The target is small, acid-soluble spore protein I from Bacillus anthracis. Its site is a largely helical surface where a hydrophobic patch lies among polar and charged residues, and the binder is a nanobody. All structures and binding effects here are computed, and none is measured.

Target sequence: MSFNLRGAVLANVSGNTQDQLQETIVDAIQSGEEKMLPGLGVLFEVIWKNADENEKHEMLETLEQGLKK

Starting nanobody: EVQLVESGGGVVQPGGSLRLSCAASGFTFSSYVMYWYRQAAGIERELIAYINRNGATHYVDSVKGRFTISRDNSENTMYLQMNSLRAEDTGLYYCARTDHLLSPPGGYDSDFDHWGQGTLVTVSS

Structure prediction before any mutation:
Amino acid sequence: MSFNLRGAVLANVSGNTQDQLQETIVDAIQSGEEKMLPGLGVLFEVIWKNADENEKHEMLETLEQGLKK
Amino acid sequence: EVQLVESGGGVVQPGGSLRLSCAASGFTFSSYVMYWYRQAAGIERELIAYINRNGATHYVDSVKGRFTISRDNSENTMYLQMNSLRAEDTGLYYCARTDHLLSPPGGYDSDFDHWGQGTLVTVSS
Repeated sequence: MSFNLRGAVLANVSGNTQDQLQETIVDAIQSGEEKMLPGLGVLFEVIWKNADENEKHEMLETLEQGLKK
Repeated sequence: EVQLVESGGGVVQPGGSLRLSCAASGFTFSSYVMYWYRQAAGIERELIAYINRNGATHYVDSVKGRFTISRDNSENTMYLQMNSLRAEDTGLYYCARTDHLLSPPGGYDSDFDHWGQGTLVTVSS
């Protein structure tokens, strides 16, 4: 029986404010631990699915520029 | 030291009820999402319910409507009220805590998860 990682991550952060989400995200990034990567991916999926075309374009511009460094 | 101790398991007839407890120590209980899992013989542990730090609850379909998870942050204890028990609910019940909200128990690197030793629930006629 497989564990529903996507659902568990979403439930863990359900009802969180922007400040709480920022703290969670920044802590995961600063930790550098690989175990955080799937959860960060779940959050990005939410952002992507709820973004309009302009927002997606801005996200892709930022990502592309970050990858050129 | 993080410690999780489950209690309240026992033998009960089908249709019966049990209330499990998970006593926590060694960490700030109110800051964590807490989980209940169960493991029947020969099967991998399965998630059954969890409660986030804001009190929101989540259940798998097989227990929804029959089980109620709750927490008492002042007592550092999580509970699982199990009603209308069935033979398939038999198993070893564990409470769990993860290191991070983005790394739930049983996920990518589960060796770092914190688990109790379990309490046995047997449902038999």

Numbering is sequential along each chain and follows no antibody scheme. Initially, the nanobody's CDR1 and CDR2 loops meet the target around Ala11 and Asn12, while CDR3 covers the hydrophobic patch.

## Mutant 1

We begin with p.Asn54Leu + p.Leu101Ser + p.Leu102His + p.Gly107Trp. In CDR3, Leu101 hydrogen-bonds through its backbone to target Asn12, and Leu102 rests against target Thr24, Gly39, Leu40 and Leu43. Binder Asn54 and Gly107 make only glancing contacts.

The combination is predicted to impair binding and is dropped. No reliable pose emerges, but polar histidine may suit Leu102's hydrophobic surroundings poorly.

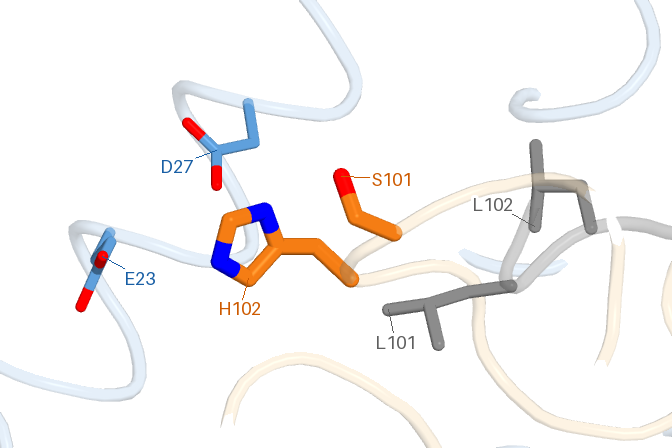
Binder p.Leu102His + p.Leu101Ser (old side chains gray, new orange) with target Glu23 and Asp27 (blue), the old binder overlaid on the new pose. These views use one predicted model apiece and draw its polar contacts as dashes; the text follows the consensus of the predictions, so the two can differ.

## Mutant 2

Next comes p.Arg53Gly + p.Leu101Pro + p.Gly107Leu + p.Tyr108Glu. Binder Arg53 and Gly107 only graze the target, Leu101 bonds to target Asn12, and Tyr108 lies against target Glu34, Lys35 and Pro38.

The predicted effect is negative, so the starting design stays. With the pose uncertain, we can only suspect that proline distorts CDR3 or that glutamate gives up useful aromatic packing.

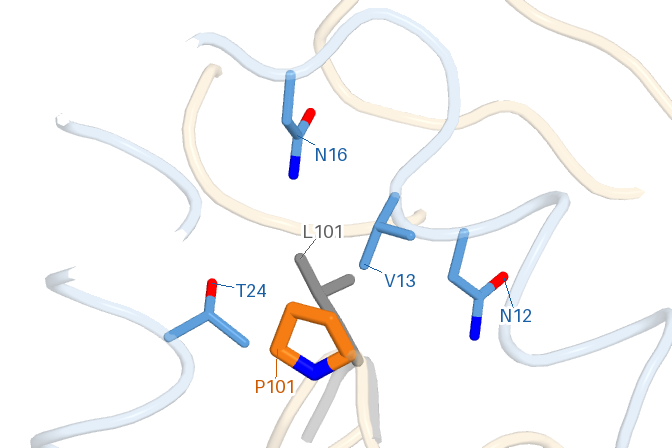
Binder p.Leu101Pro with target Asn12, Val13, Asn16 and Thr24.

## Mutant 3

This mutant carries p.Val33Pro + p.Ala56Val + p.Thr57Ala + p.Pro104Trp. CDR1's Val33 touches target Asn12, CDR2's Ala56 and Thr57 have no lasting partners, and CDR3's Pro104 sits on target Phe3, Leu5, Ala8 and Val9.

Together the changes are predicted to improve binding, and all are carried forward. Trp104 covers target Leu5, Ala8, Val9 and Gly39, and Val56 reaches target Ser14, while Pro33 and Ala57 make little or no contact. Binder Arg53 gains a salt bridge to target Glu23, and Asn54 gains hydrogen bonds to target Asn16 and Gln20, although binder His100 and Leu101 lose some earlier contacts. The broad indole plausibly covers the hydrophobic patch better, but its contribution is not isolated.

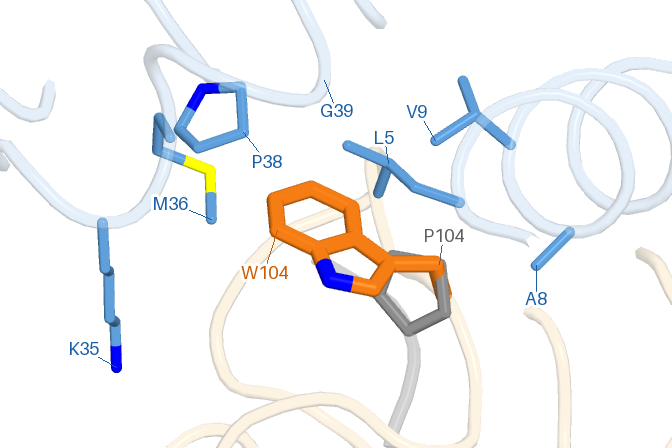
Binder p.Pro104Trp with target Leu5, Ala8, Val9, Lys35, Met36, Pro38 and Gly39.

## Mutant 4

CDR3 now receives p.Asp99Gln + p.His100Lys + p.Leu102Gln. Asp99 brushes target Lys35, His100 hydrogen-bonds to target Asp27 and Glu33, and Leu102 nestles among target Thr24, Ala28, Gly39, Leu40 and Leu43.

The set is computed to be unfavorable and is discarded. In a shifted pose, Gln99 bonds to target Lys35 and Lys100 pairs with target Asp27, but Gln102 leaves the hydrophobic patch. The new polar contacts probably cannot repay the lost leucine packing.

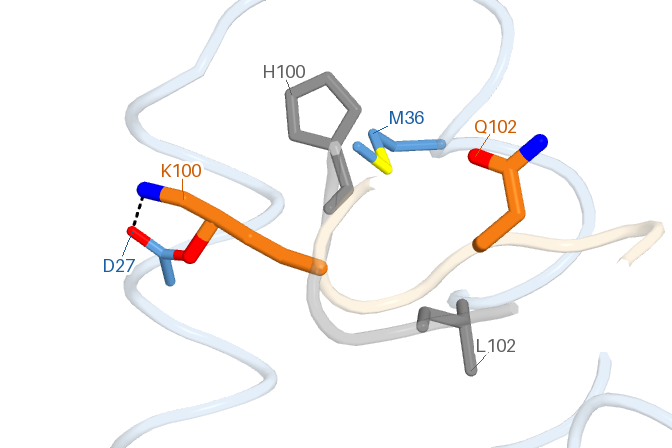
Binder p.Leu102Gln + p.His100Lys with target Asp27 and Met36, the old binder overlaid on the new pose.

## Mutant 5

The single change p.Asn52Tyr replaces a CDR2 residue that hydrogen-bonds to the backbone of target Ala11, Asn12 and Ser14.

It is predicted to destabilize the complex greatly, and Asn52 stays. The nanobody cannot be placed with confidence. A bulky ring is unlikely to reproduce the close bonds that a short amide makes to the main chain.

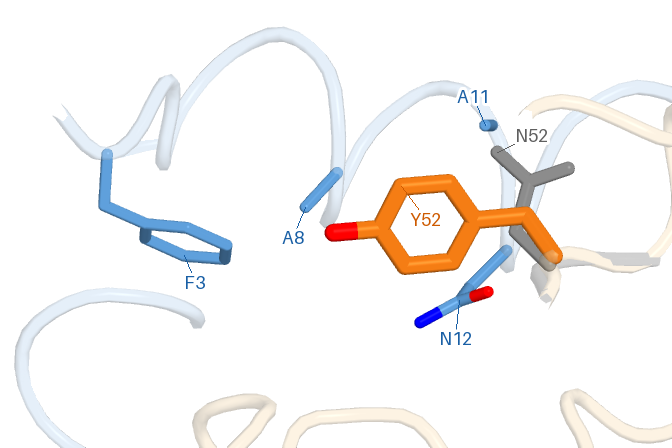
Binder p.Asn52Tyr with target Phe3, Ala8, Ala11 and Asn12, the old binder overlaid on the new pose.

## Mutant 6

Here the changes are p.His100Phe + p.Leu101His + p.Pro105Ile, all in CDR3. His100 bonds to target Asp27 and Glu33, Leu101 lies along target Glu23, Thr24 and Asp27, and Pro105 touches target Ala8.

Against the best design so far, the predicted effect is negative, and nothing is kept. The pose moves, all three new residues meet target Met36, and binder Leu102 loses target Ala28 and Gly39. Phenylalanine cannot replace histidine's hydrogen bonds, which may be part of the cost.

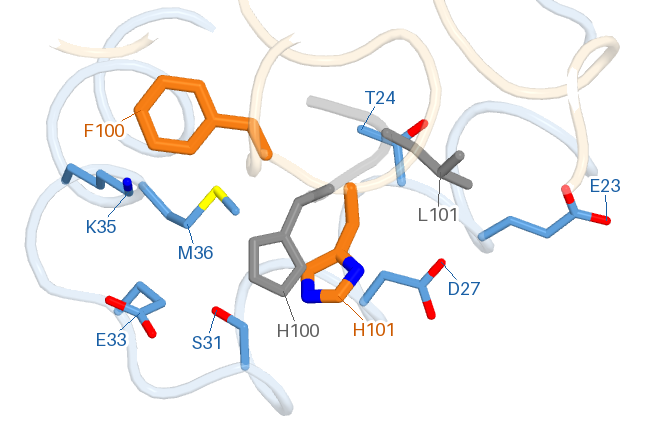
Binder p.His100Phe + p.Leu101His with target Glu23, Thr24, Asp27, Ser31, Glu33, Lys35 and Met36.

## Mutant 7

Now consider p.Arg53Lys + p.Val56Phe + p.His58Asn + p.Gly106Ser. In CDR2, Arg53 pairs with target Glu23, Val56 touches target Ser14, and His58 rests on target Ala11. CDR3's Gly106 has no regular partner.

This mutant is predicted to impair binding severely and is set aside. It has no dependable pose to explain why, though the shorter lysine might reach target Glu23 less well.

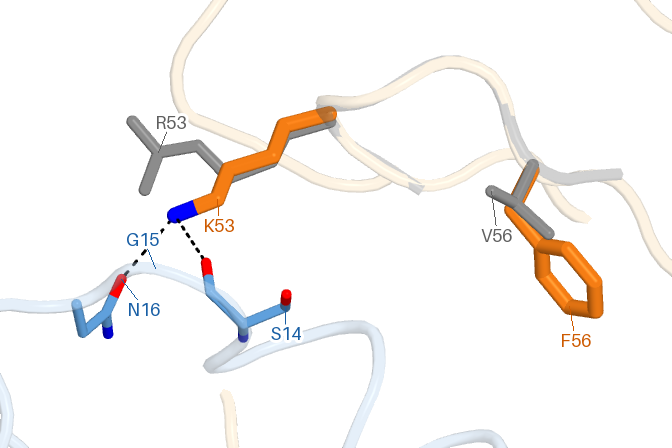
Binder p.Arg53Lys + p.Val56Phe with target Ser14, Gly15 and Asn16, the old binder overlaid on the new pose.

## Mutant 8

With p.His100Tyr + p.Leu101Tyr + p.Ser103Gln we return to CDR3. His100 and Leu101 both engage target Asp27, while Ser103 bonds to target Asn12 through backbone and side chain.

The result is computed to be strongly unfavorable and is not retained. No convincing pose is found, and three larger side chains may simply crowd a closely fitted loop.

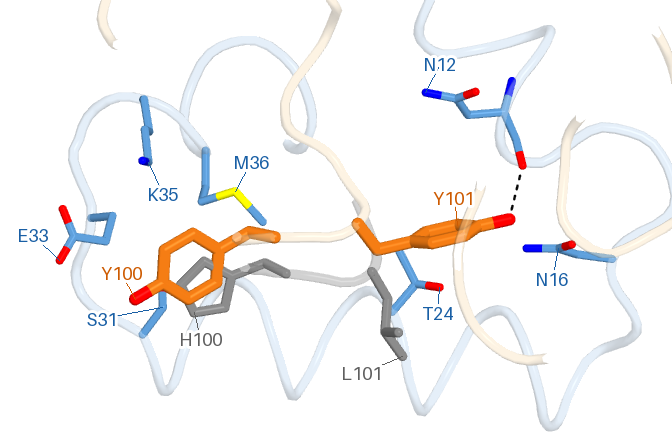
Binder p.His100Tyr + p.Leu101Tyr with target Asn12, Asn16, Thr24, Ser31, Glu33, Lys35 and Met36.

## Mutant 9

The change p.Asn52Leu revisits the asparagine that bonds to the target backbone at Ala11, Asn12 and Ser14.

Its predicted effect is strongly negative, so Asn52 remains. The pose is again unresolved. Leucine is close to asparagine in size, so the missing amide hydrogen bonds are the likeliest explanation for both leucine and tyrosine.

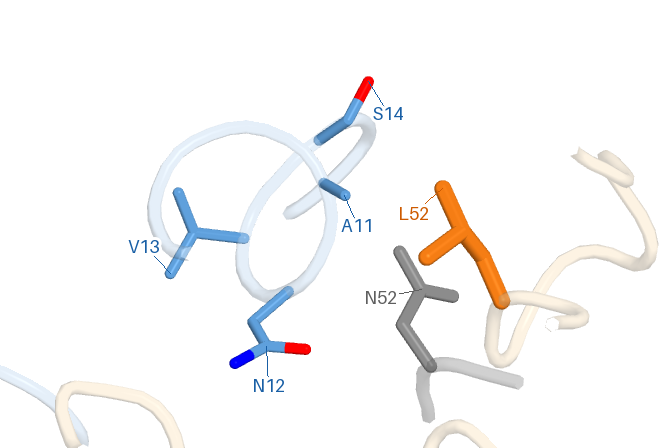
Binder p.Asn52Leu with target Ala11, Asn12, Val13 and Ser14.

## Mutant 10

This one combines p.His58Asn + p.His100Arg + p.Gly107Ser. His58 rests on target Ala11, His100 bonds to target Asp27 and Glu33, and Gly107 has no persistent contact.

The trio is predicted to stabilize the complex and becomes the best design so far. Arg100 forms a salt bridge with target Asp27 while lying against target Ser31 and Met36. Asn58 and Ser107 only skim the surface. Arginine is the likeliest contributor, adding charge while preserving packing, but it is never tested alone.

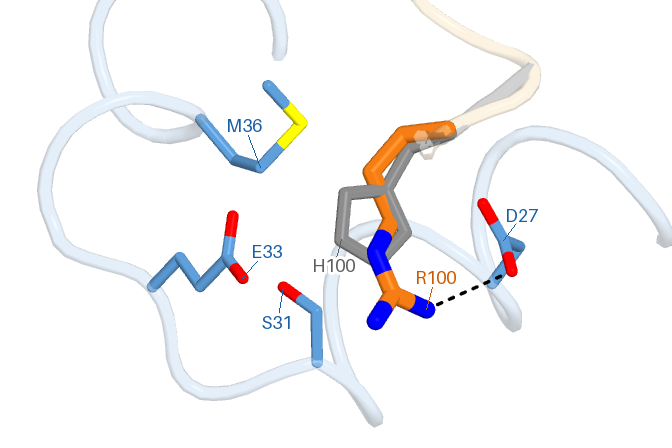
Binder p.His100Arg with target Asp27, Ser31, Glu33 and Met36.

## Mutant 11

The lone change p.Phe112Met alters a CDR3 residue with no sustained target contact.

It is computed to be favorable and is carried forward. Met112 also stays off the target, but neighboring binder Asp113 gains a salt bridge to target Lys35. The flexible methionine may let the base of the loop settle differently.

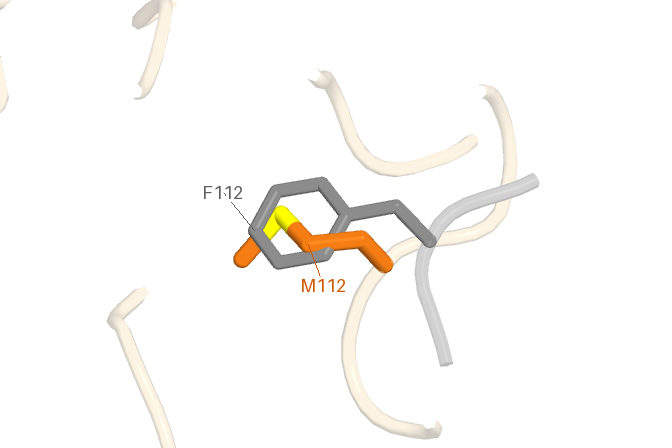
Binder p.Phe112Met, with no target residue near enough to draw.

## Mutant 12

In p.Ser103Val, the CDR3 serine being replaced bonds through its backbone to target Asn12.

Valine is predicted to impair binding greatly, and serine stays. The backbone bond survives, yet binder Pro33, Tyr35 and Tyr50 lose contacts with target Asn12, despite gains elsewhere at target Met1 and Phe3. The branched side chain probably disturbs the cluster around Asn12. A need for a small residue would also fit mutant 8, with glutamine here.

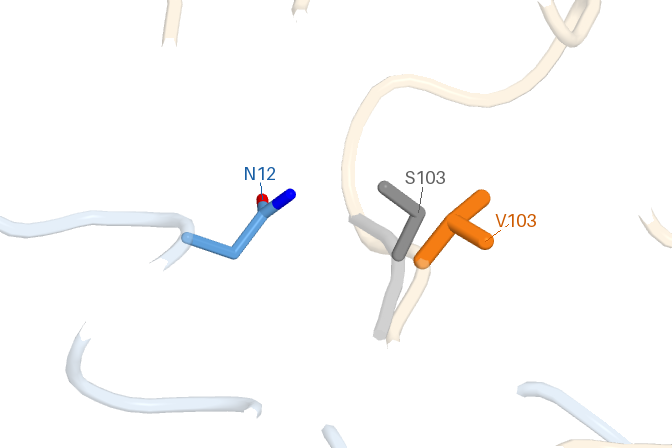
Binder p.Ser103Val with target Asn12.

## Mutant 13

The next set is p.Val56Phe + p.Asn58Tyr + p.Arg100His + p.Gly106Ser. Val56 touches target Ser14, Asn58 grazes target Ala11, Arg100 pairs with target Asp27, and Gly106 has no lasting contact.

It is predicted to destabilize the complex and is dropped. Phe56 covers target Ser14 and Gly15, Tyr58 bonds to the backbone of target Ala11, and His100 bonds to target Asp27 and Glu33. Losing the arginine salt bridge and binder Pro105's contact with target Ala8 may outweigh these gains, but the contacts do not clearly explain the result.

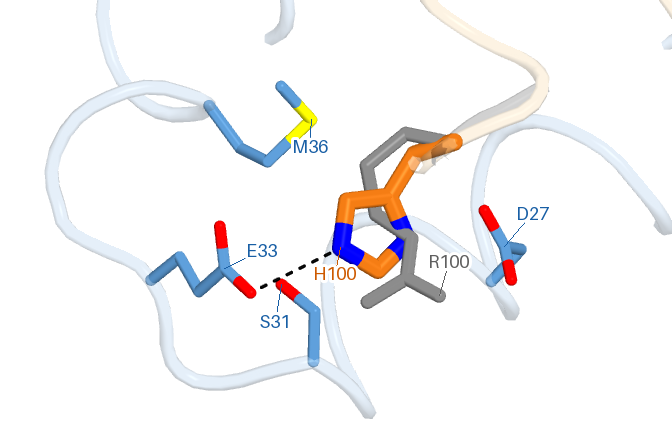
Binder p.Arg100His with target Asp27, Ser31, Glu33 and Met36.

## Mutant 14

The changes p.Val56Ala + p.Arg100His + p.Trp104Pro restore starting residues. Val56 touches target Ser14, Arg100 pairs with target Asp27, and Trp104 spans target Leu5, Ala8, Val9, Met36 and Gly39.

The predicted effect is strongly negative, and the reversions are rejected. No trustworthy pose remains. Losing the indole's broad packing is a plausible cause, though the other changes may share the cost.

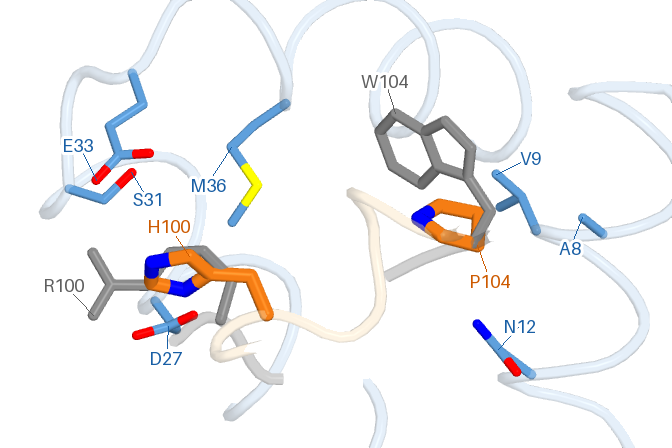
Binder p.Trp104Pro + p.Arg100His with target Ala8, Val9, Asn12, Asp27, Ser31, Glu33 and Met36.

## The resulting design

The overall best is mutant 11, carrying p.Val33Pro + p.Ala56Val + p.Thr57Ala + p.His58Asn + p.His100Arg + p.Pro104Trp + p.Gly107Ser + p.Phe112Met. It is predicted to bind far better than the start, and its interface is modelled with confidence.

Final sequence: EVQLVESGGGVVQPGGSLRLSCAASGFTFSSYPMYWYRQAAGIERELIAYINRNGVANYVDSVKGRFTISRDNSENTMYLQMNSLRAEDTGLYYCARTDRLLSWPGSYDSDMDHWGQGTLVTVSS

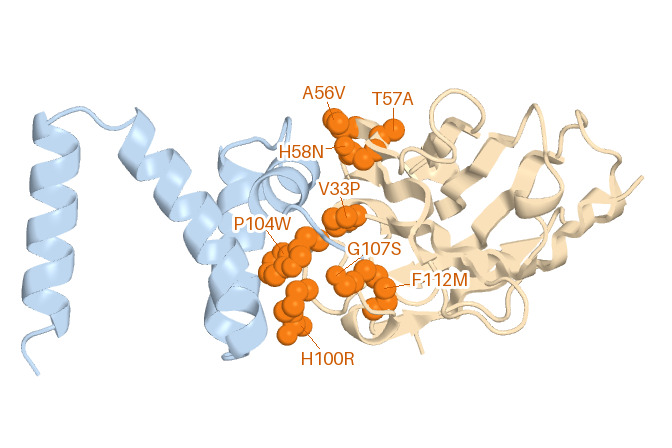
The whole final complex, target pale blue and binder pale orange, with side chains that differ from the start as orange spheres.

## What this target wants

The predictions favor a CDR3 that covers the hydrophobic patch with leucine at 102 and a large aromatic, tryptophan, at 104. Around that core they favor complementary charges, with binder Arg53, Arg100 and Asp113 facing target Glu23, Asp27 and Lys35, respectively. Methionine at binder 112 appears to help indirectly.

Near target Asn12 they favor small polar residues, namely asparagine at binder 52 to bond with the target backbone and serine at 103. Evidence is cleanest at 52, 103 and 112, which are changed alone, while the other preferences are inferred from combinations and contacts. The predictions argue against removing the amide at 52, enlarging 103, making 102 polar, or putting aromatic rings at both 100 and 101.